The target is ribosomal protein S9, a component of the archaeal 30S subunit. Its site is a mostly helical surface that mixes hydrophobic side chains with polar and charged ones, and the binder is a nanobody.

Target sequence: MILTKGKRKEAVARAKLVKGNGIIKISGVSVELIKPVEIRELILEPVNFSNITKEIASSSNIYVNVKGGGASGQAQAARNAIAKAIAAAANSDIVRKAYMRYDRTLLIDDVRQVEPKKFLGPKARARFQTSYR

Starting nanobody: QVQLVESGGGLVQAGGSLRLSCTASGRTSSILDVAWFRQAPGKEREFLATVNLIVDFIYYMDSVKGRFTISRDKGKNTVYLQMDSLKPEDTAVYYCTAQDRRNRYKTYWGQGTQVTVSS

A model of the two together, with the target as the first chain:
Amino acid sequence: MILTKGKRKEAVARAKLVKGNGIIKISGVSVELIKPVEIRELILEPVNFSNITKEIASSSNIYVNVKGGGASGQAQAARNAIAKAIAAAANSDIVRKAYMRYDRTLLIDDVRQVEPKKFLGPKARARFQTSYR
Amino acid sequence: QVQLVESGGGLVQAGGSLRLSCTASGRTSSILDVAWFRQAPGKEREFLATVNLIVDFIYYMDSVKGRFTISRDKGKNTVYLQMDSLKPEDTAVYYCTAQDRRNRYKTYWGQGTQVTVSS
Repeated sequence: MILTKGKRKEAVARAKLVKGNGIIKISGVSVELIKPVEIRELILEPVNFSNITKEIASSSNIYVNVKGGGASGQAQAARNAIAKAIAAAANSDIVRKAYMRYDRTLLIDDVRQVEPKKFLGPKARARFQTSYR
Repeated sequence: QVQLVESGGGLVQAGGSLRLSCTASGRTSSILDVAWFRQAPGKEREFLATVNLIVDFIYYMDSVKGRFTISRDKGKNTVYLQMDSLKPEDTAVYYCTAQDRRNRYKTYWGQGTQVTVSS
């Protein structure tokens, strides 16, 4: 049993990967029923990445619970959690490295906090000037 | 629509080599992944190796690792499977597949090419 966690802004996804027959559910709903198709394909990108990742997914059941954020953030968080689960199930570093070359956000949470500005340098000031425009 | 044609199969003695070709035609610009499978009589289809064409990620199953090598020729829309140190157990129909990202990751299959390895 593999447990992973993905984050995108306020959205958090927790994935459980177990031996199975290819079931993928997002908060109780089969991923195949998720609309629109662009969201479904985003979530499934780590599965469809390669025939080896499809083979791992087809021999597994993946249950993802998502909370927080909007639909796009939840999809990104789920995608991240599923990618981590598949990479862990691959039993080697090869898939993890391939995911990183393809799109690092598959494995790396985007949880960077926006720091309050303590001192405004020239670039930060320019950004504020763009706001005024 | 993508069409795949395998070629290069045939009869070879144990210890010999063959190079299979998988040539894609049609709407090939969005192919993400090409894979090789084989099926011996009375057995289930076996996944052998794959290449993700976006990052050139190649993965080999343990049964063929070290003996089989994937390569490609972008100009000819062709992926090759170089098979060395062939054994009678490698006798099967070999298939290539292609996954089309823009057609909802649909997988296309070739018709297969027979490889027979004699002892």

All structures and outcomes here come from computation rather than experiment. Residues are numbered sequentially along each chain, without an antibody numbering scheme.

At the start, the binder's CDR1 meets target Phe49, Ser50 and Asn51, while CDR2 covers a hydrophobic patch that includes target Phe49, Ile52, Ile94 and Ala98. CDR3 lies against target Asn48 and Lys54. Each variant is made from the best design so far, the incumbent, and compared with it.

Changing tyrosine 105 to phenylalanine in CDR3 gives a variant that ranks far worse. Either ring rests against target Asn48, but contacts shift elsewhere: binder Phe47 and Thr50 lose touch with target Ile52, while binder Leu32 gains target Tyr102. This rearrangement may contribute, as the local packing does not explain the drop.

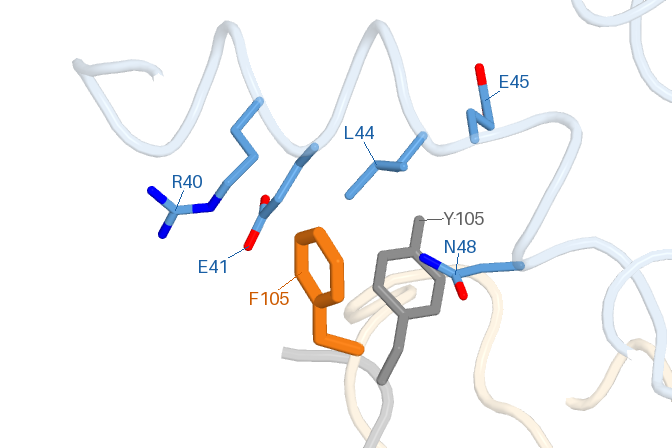
Tyrosine 105 (gray, old) to phenylalanine (orange, new), with target residues including Glu41 and Asn48 in blue. Here and below, any dashes link polar atoms that lie close in one sampled model; only those that persist from model to model count as bonds in the text.

Glutamine 99 to isoleucine, also in CDR3, ranks better and becomes the incumbent. Glutamine hydrogen bonds to target Lys54 and the backbone of Asn48. Isoleucine gives up those bonds and packs across target Ser50, Asn51 and Lys54, while binder Asp33 and Thr97 gain hydrogen bonds to target Asn51. A closer fit appears to outweigh the lost polar contacts.

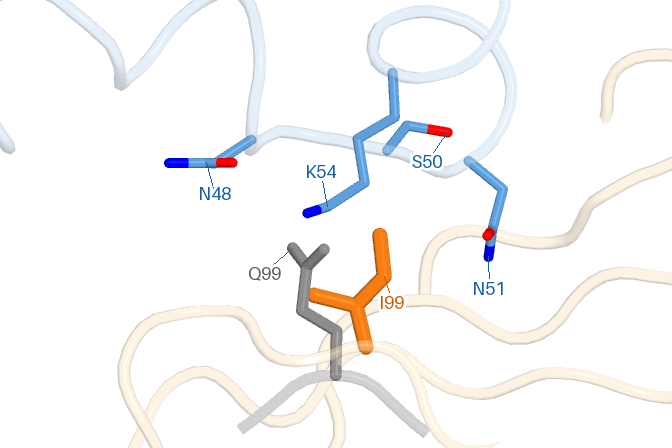
Glutamine 99 to isoleucine, beside target Asn48, Ser50, Asn51 and Lys54.

Shortening isoleucine 99 to valine is predicted to weaken binding greatly. Valine still touches target Lys54 but no longer reaches Ser50 or Asn51, and binder Thr97 loses its bond to the latter. Both side chains are branched and hydrophobic, so the extra carbon of isoleucine probably matters for its reach.

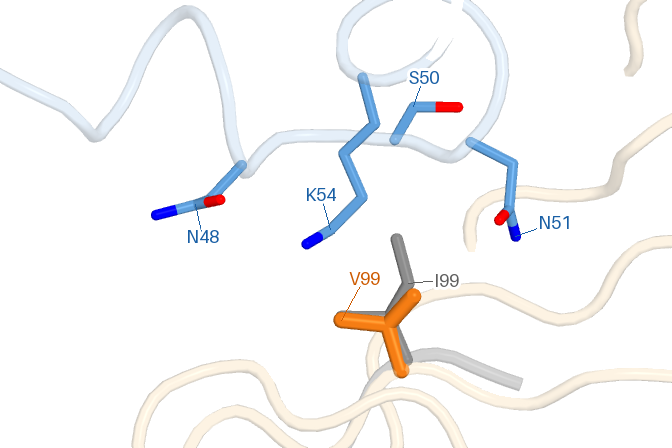
Isoleucine 99 to valine, with target Ser50, Asn51 and Lys54.

The change from isoleucine 99 to histidine ranks far worse. Histidine hydrogen bonds to target Lys54 but, like valine, forfeits the packing against target Ser50 and Asn51. The comparison with glutamine and valine suggests that covering this stretch is worth more than a bond to the lysine. Isoleucine stays.

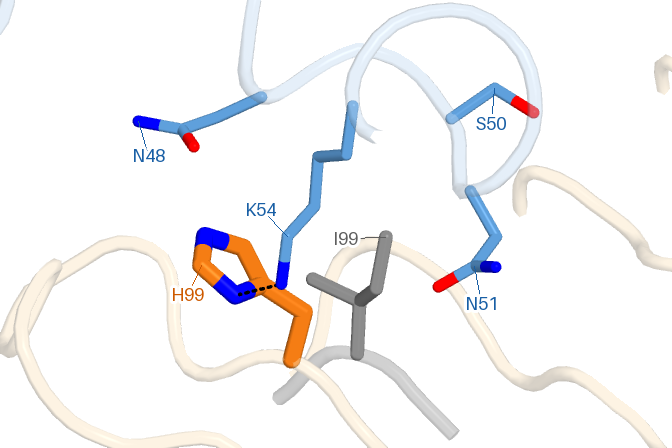
Isoleucine 99 to histidine, near target Ser50, Asn51 and Lys54.

Changing tyrosine 105 to asparagine leaves the ranking about the same, and the incumbent stands. Tyrosine lies against target Asn48 and, in this design, bonds through its backbone to target Lys54. Asparagine instead hydrogen bonds to Asn48, while the backbone of binder Arg104 takes over the bond to Lys54. The new contacts seem to offset the old.

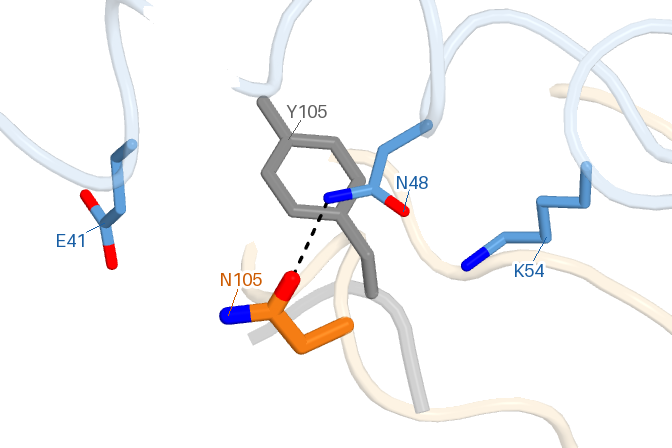
Tyrosine 105 to asparagine, with target Glu41, Asn48 and Lys54.

Threonine 107 to asparagine, in CDR3, is predicted to strengthen binding and is carried forward. In the incumbent, threonine only grazes target Asn51 and Lys54, whereas asparagine hydrogen bonds to both. Its amide reaches farther and can both donate and accept, which plausibly suits this polar pair and makes up for the loss of the bond from binder Thr97 to Asn51.

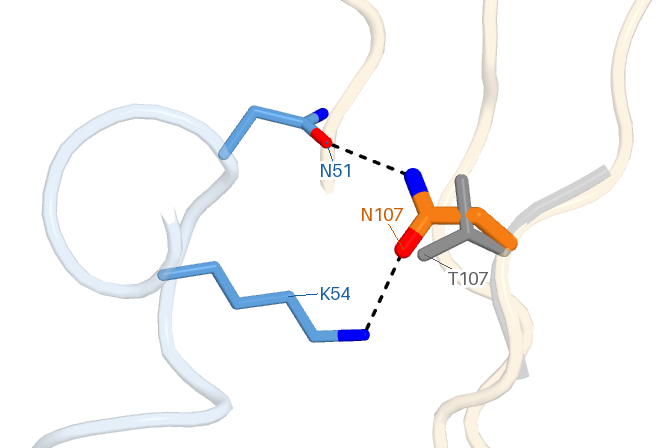
Threonine 107 to asparagine beside target Asn51 and Lys54, with the old binder laid onto the new pose.

In CDR2, isoleucine 54 to valine is predicted to be harmless, but brings no gain and is not kept. Both side chains contact target Tyr102, so the extra carbon appears dispensable here, unlike at binder position 99.

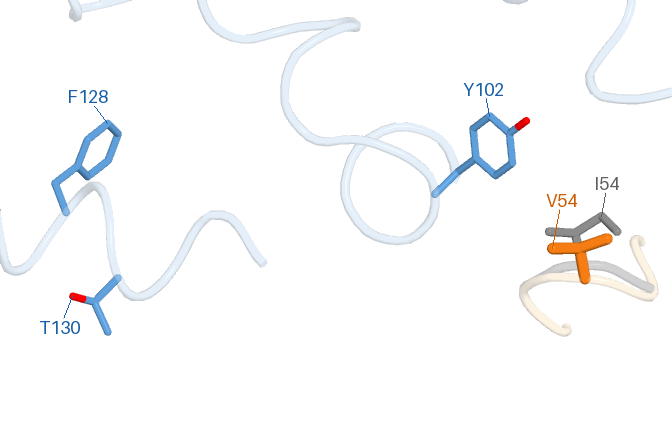
Isoleucine 54 to valine, with target Tyr102, Phe128 and Thr130.

Changing the binder's arginine 101 to isoleucine, in CDR3, makes little difference to the ranking, and arginine stays. A hydrogen bond to target Tyr102 gives way to packing against target Leu120, and the pose shifts. One contact may compensate for the other, though the movement makes this uncertain.

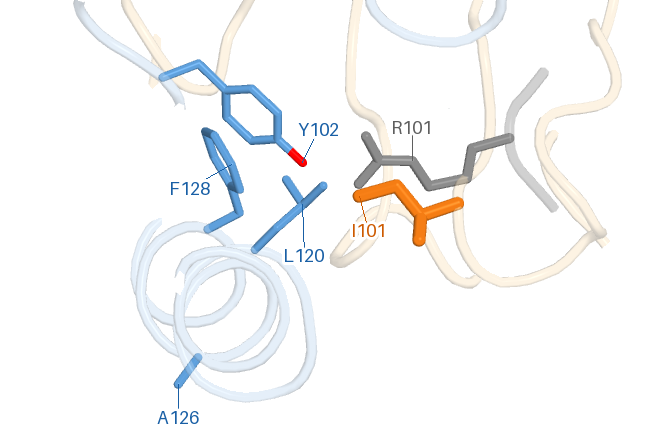
Binder arginine 101 to isoleucine, with target Tyr102, Leu120, Ala126 and Phe128.

With asparagine 107 changed to phenylalanine, the nanobody is far less likely to bind, by the model. Asparagine bonds to target Asn51 and Lys54, but the variant cannot be placed reliably, so its contacts are unknown. A bulky ring unable to make those bonds is presumably a poor match for this polar spot.

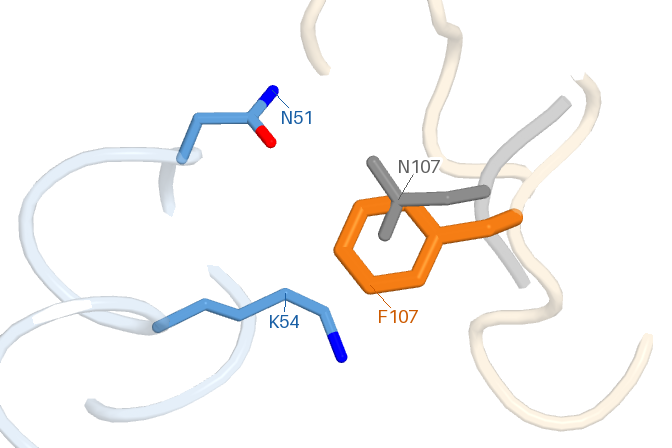
Asparagine 107 to phenylalanine, with target Asn51 and Lys54.

Leucine 32 to aspartate, in CDR1, ranks about level with the incumbent and is not adopted. Leucine leans on target Phe49, while aspartate finds no lasting partner. Binder Ile54 picks up contact with Phe49, which may cushion the loss.

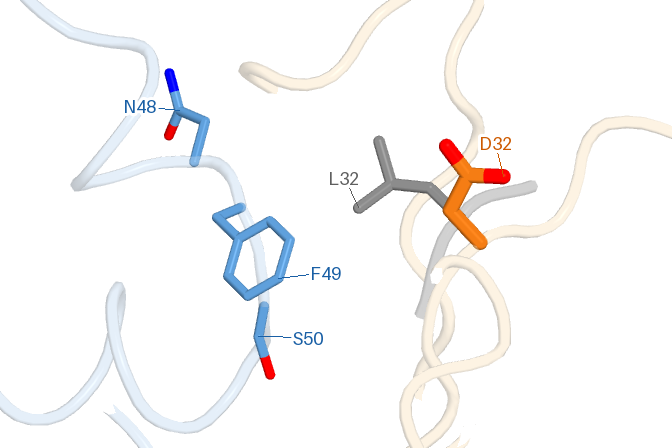
Leucine 32 to aspartate, near target Asn48, Phe49 and Ser50.

Tyrosine 105 to phenylalanine, now made in a binder carrying Ile99 and Asn107, is predicted to be neutral, so tyrosine remains. The ring loses contact with target Glu41, but the packing against target Asn48 and the backbone bond to Lys54 persist. The same change ranks far worse in the starting design, showing that a predicted effect can depend on the surrounding sequence.

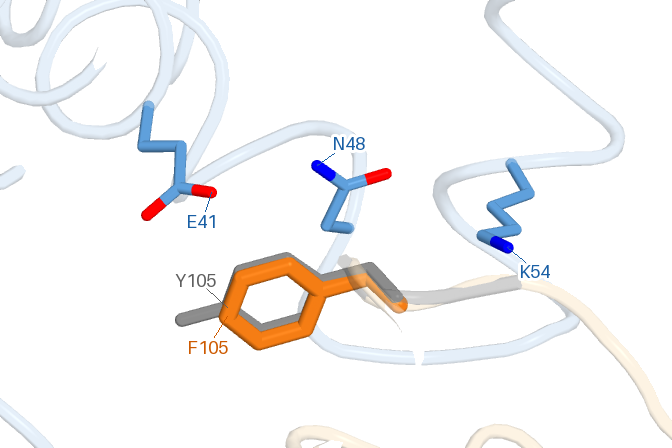
Tyrosine 105 to phenylalanine, with target Glu41, Asn48 and Lys54.

Changing aspartate 56 to methionine in CDR2 leaves predicted binding essentially unaltered and is not retained. Aspartate only brushes target Arg101, and methionine makes no consistent contact, so there seems little to lose or gain.

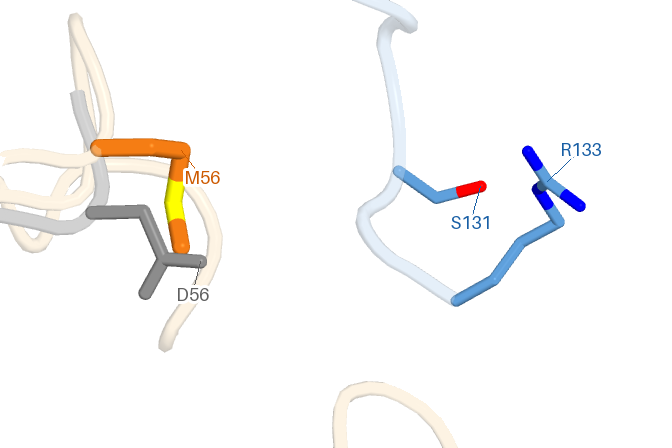
Aspartate 56 to methionine, with target Ser131 and Arg133.

Leucine 53 to methionine, in the same loop, ranks about the same, and the incumbent holds. Neither residue steadily engages the target, which probably explains the indifference.

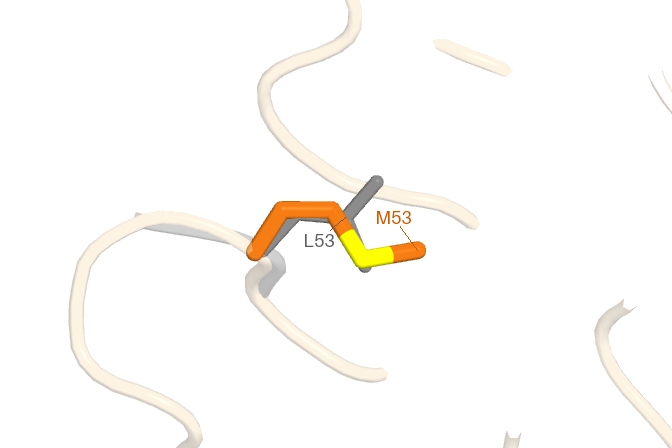
Leucine 53 to methionine, with no target residue close enough to draw.

The CDR2 change from tyrosine 59 to phenylalanine is predicted to be neither helpful nor harmful and is set aside. Both rings lie against target Ile52, Ile94 and Val95. On this hydrophobic patch the ring appears to do the work, with little help from the hydroxyl.

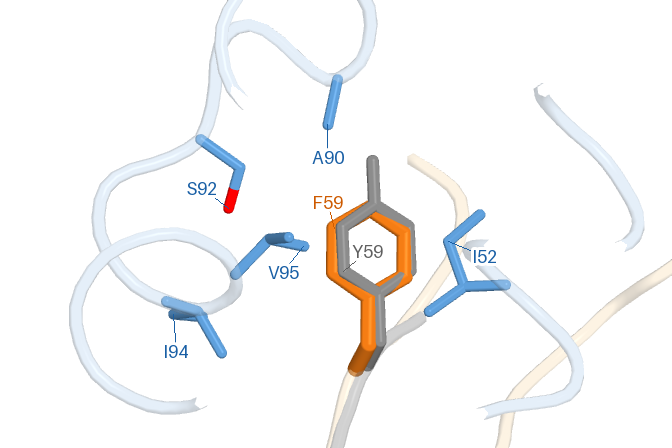
Tyrosine 59 to phenylalanine, beside target Ile52, Ile94 and Val95.

Changing asparagine 52 to leucine in CDR2 is predicted to destabilize the complex severely. Asparagine touches target Phe49 and hydrogen bonds to its backbone. Leucine cannot make that bond and instead meets target Ile52 and Ala98. The pose shifts, binder Asp33 loses its bond to target Ser50, and binder Val55 leaves target Arg101 and Tyr102. The asparagine may therefore help hold CDR1 and CDR2 in register.

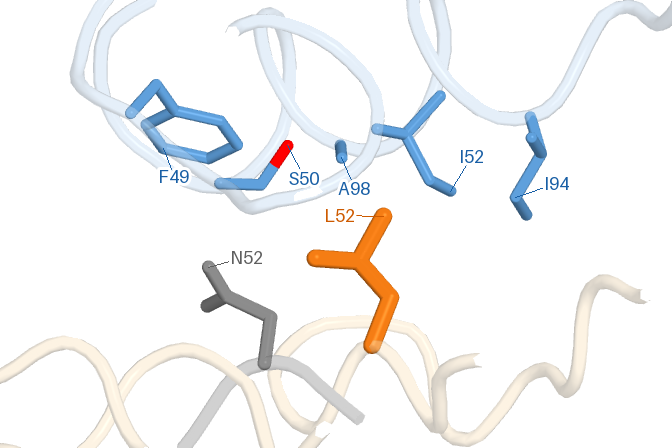
Asparagine 52 to leucine, with target Phe49, Ser50, Ile52 and Ala98.

The best design combines glutamine 99 to isoleucine with threonine 107 to asparagine. It ranks far better than the start, and its interface is predicted with confidence.

Final nanobody: QVQLVESGGGLVQAGGSLRLSCTASGRTSSILDVAWFRQAPGKEREFLATVNLIVDFIYYMDSVKGRFTISRDKGKNTVYLQMDSLKPEDTAVYYCTAIDRRNRYKNYWGQGTQVTVSS

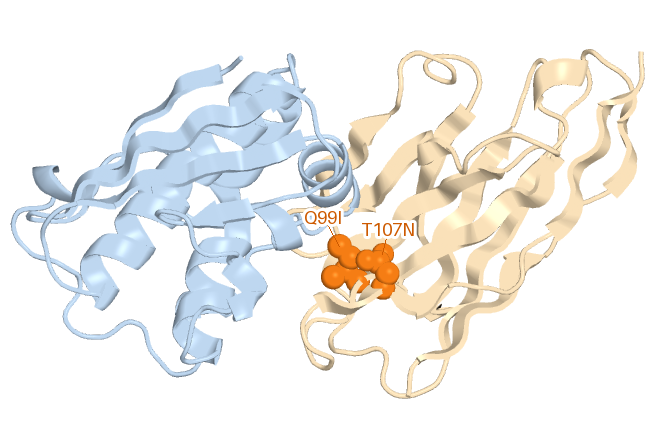
The final complex, with the target in pale blue, the binder in pale orange and the changed side chains as orange spheres.

Against this target, the predictions favor a binder fitted closely to target Phe49, Ser50, Asn51 and Lys54. Binder position 99 does best with a hydrophobic side chain that spans Ser50, Asn51 and Lys54, as isoleucine does. Position 107 favors a small amide that bonds to Asn51 and Lys54, and position 52 one that bonds to the Phe49 backbone. Around these, the modelled interface has binder Asp33 bonding to target Ser50 and Asn51, and aromatic rings at binder positions 57 and 59 covering the hydrophobic patch, although positions 33 and 57 are untested.

Binder positions 32, 53, 54, 56, 59 and 101 each tolerate the change tried without improving, while tolerance at 105 depends on context. The predictions argue against a shorter or polar side chain at 99, a bulky ring at 107, and trading the hydrogen bond at 52 for hydrophobic packing.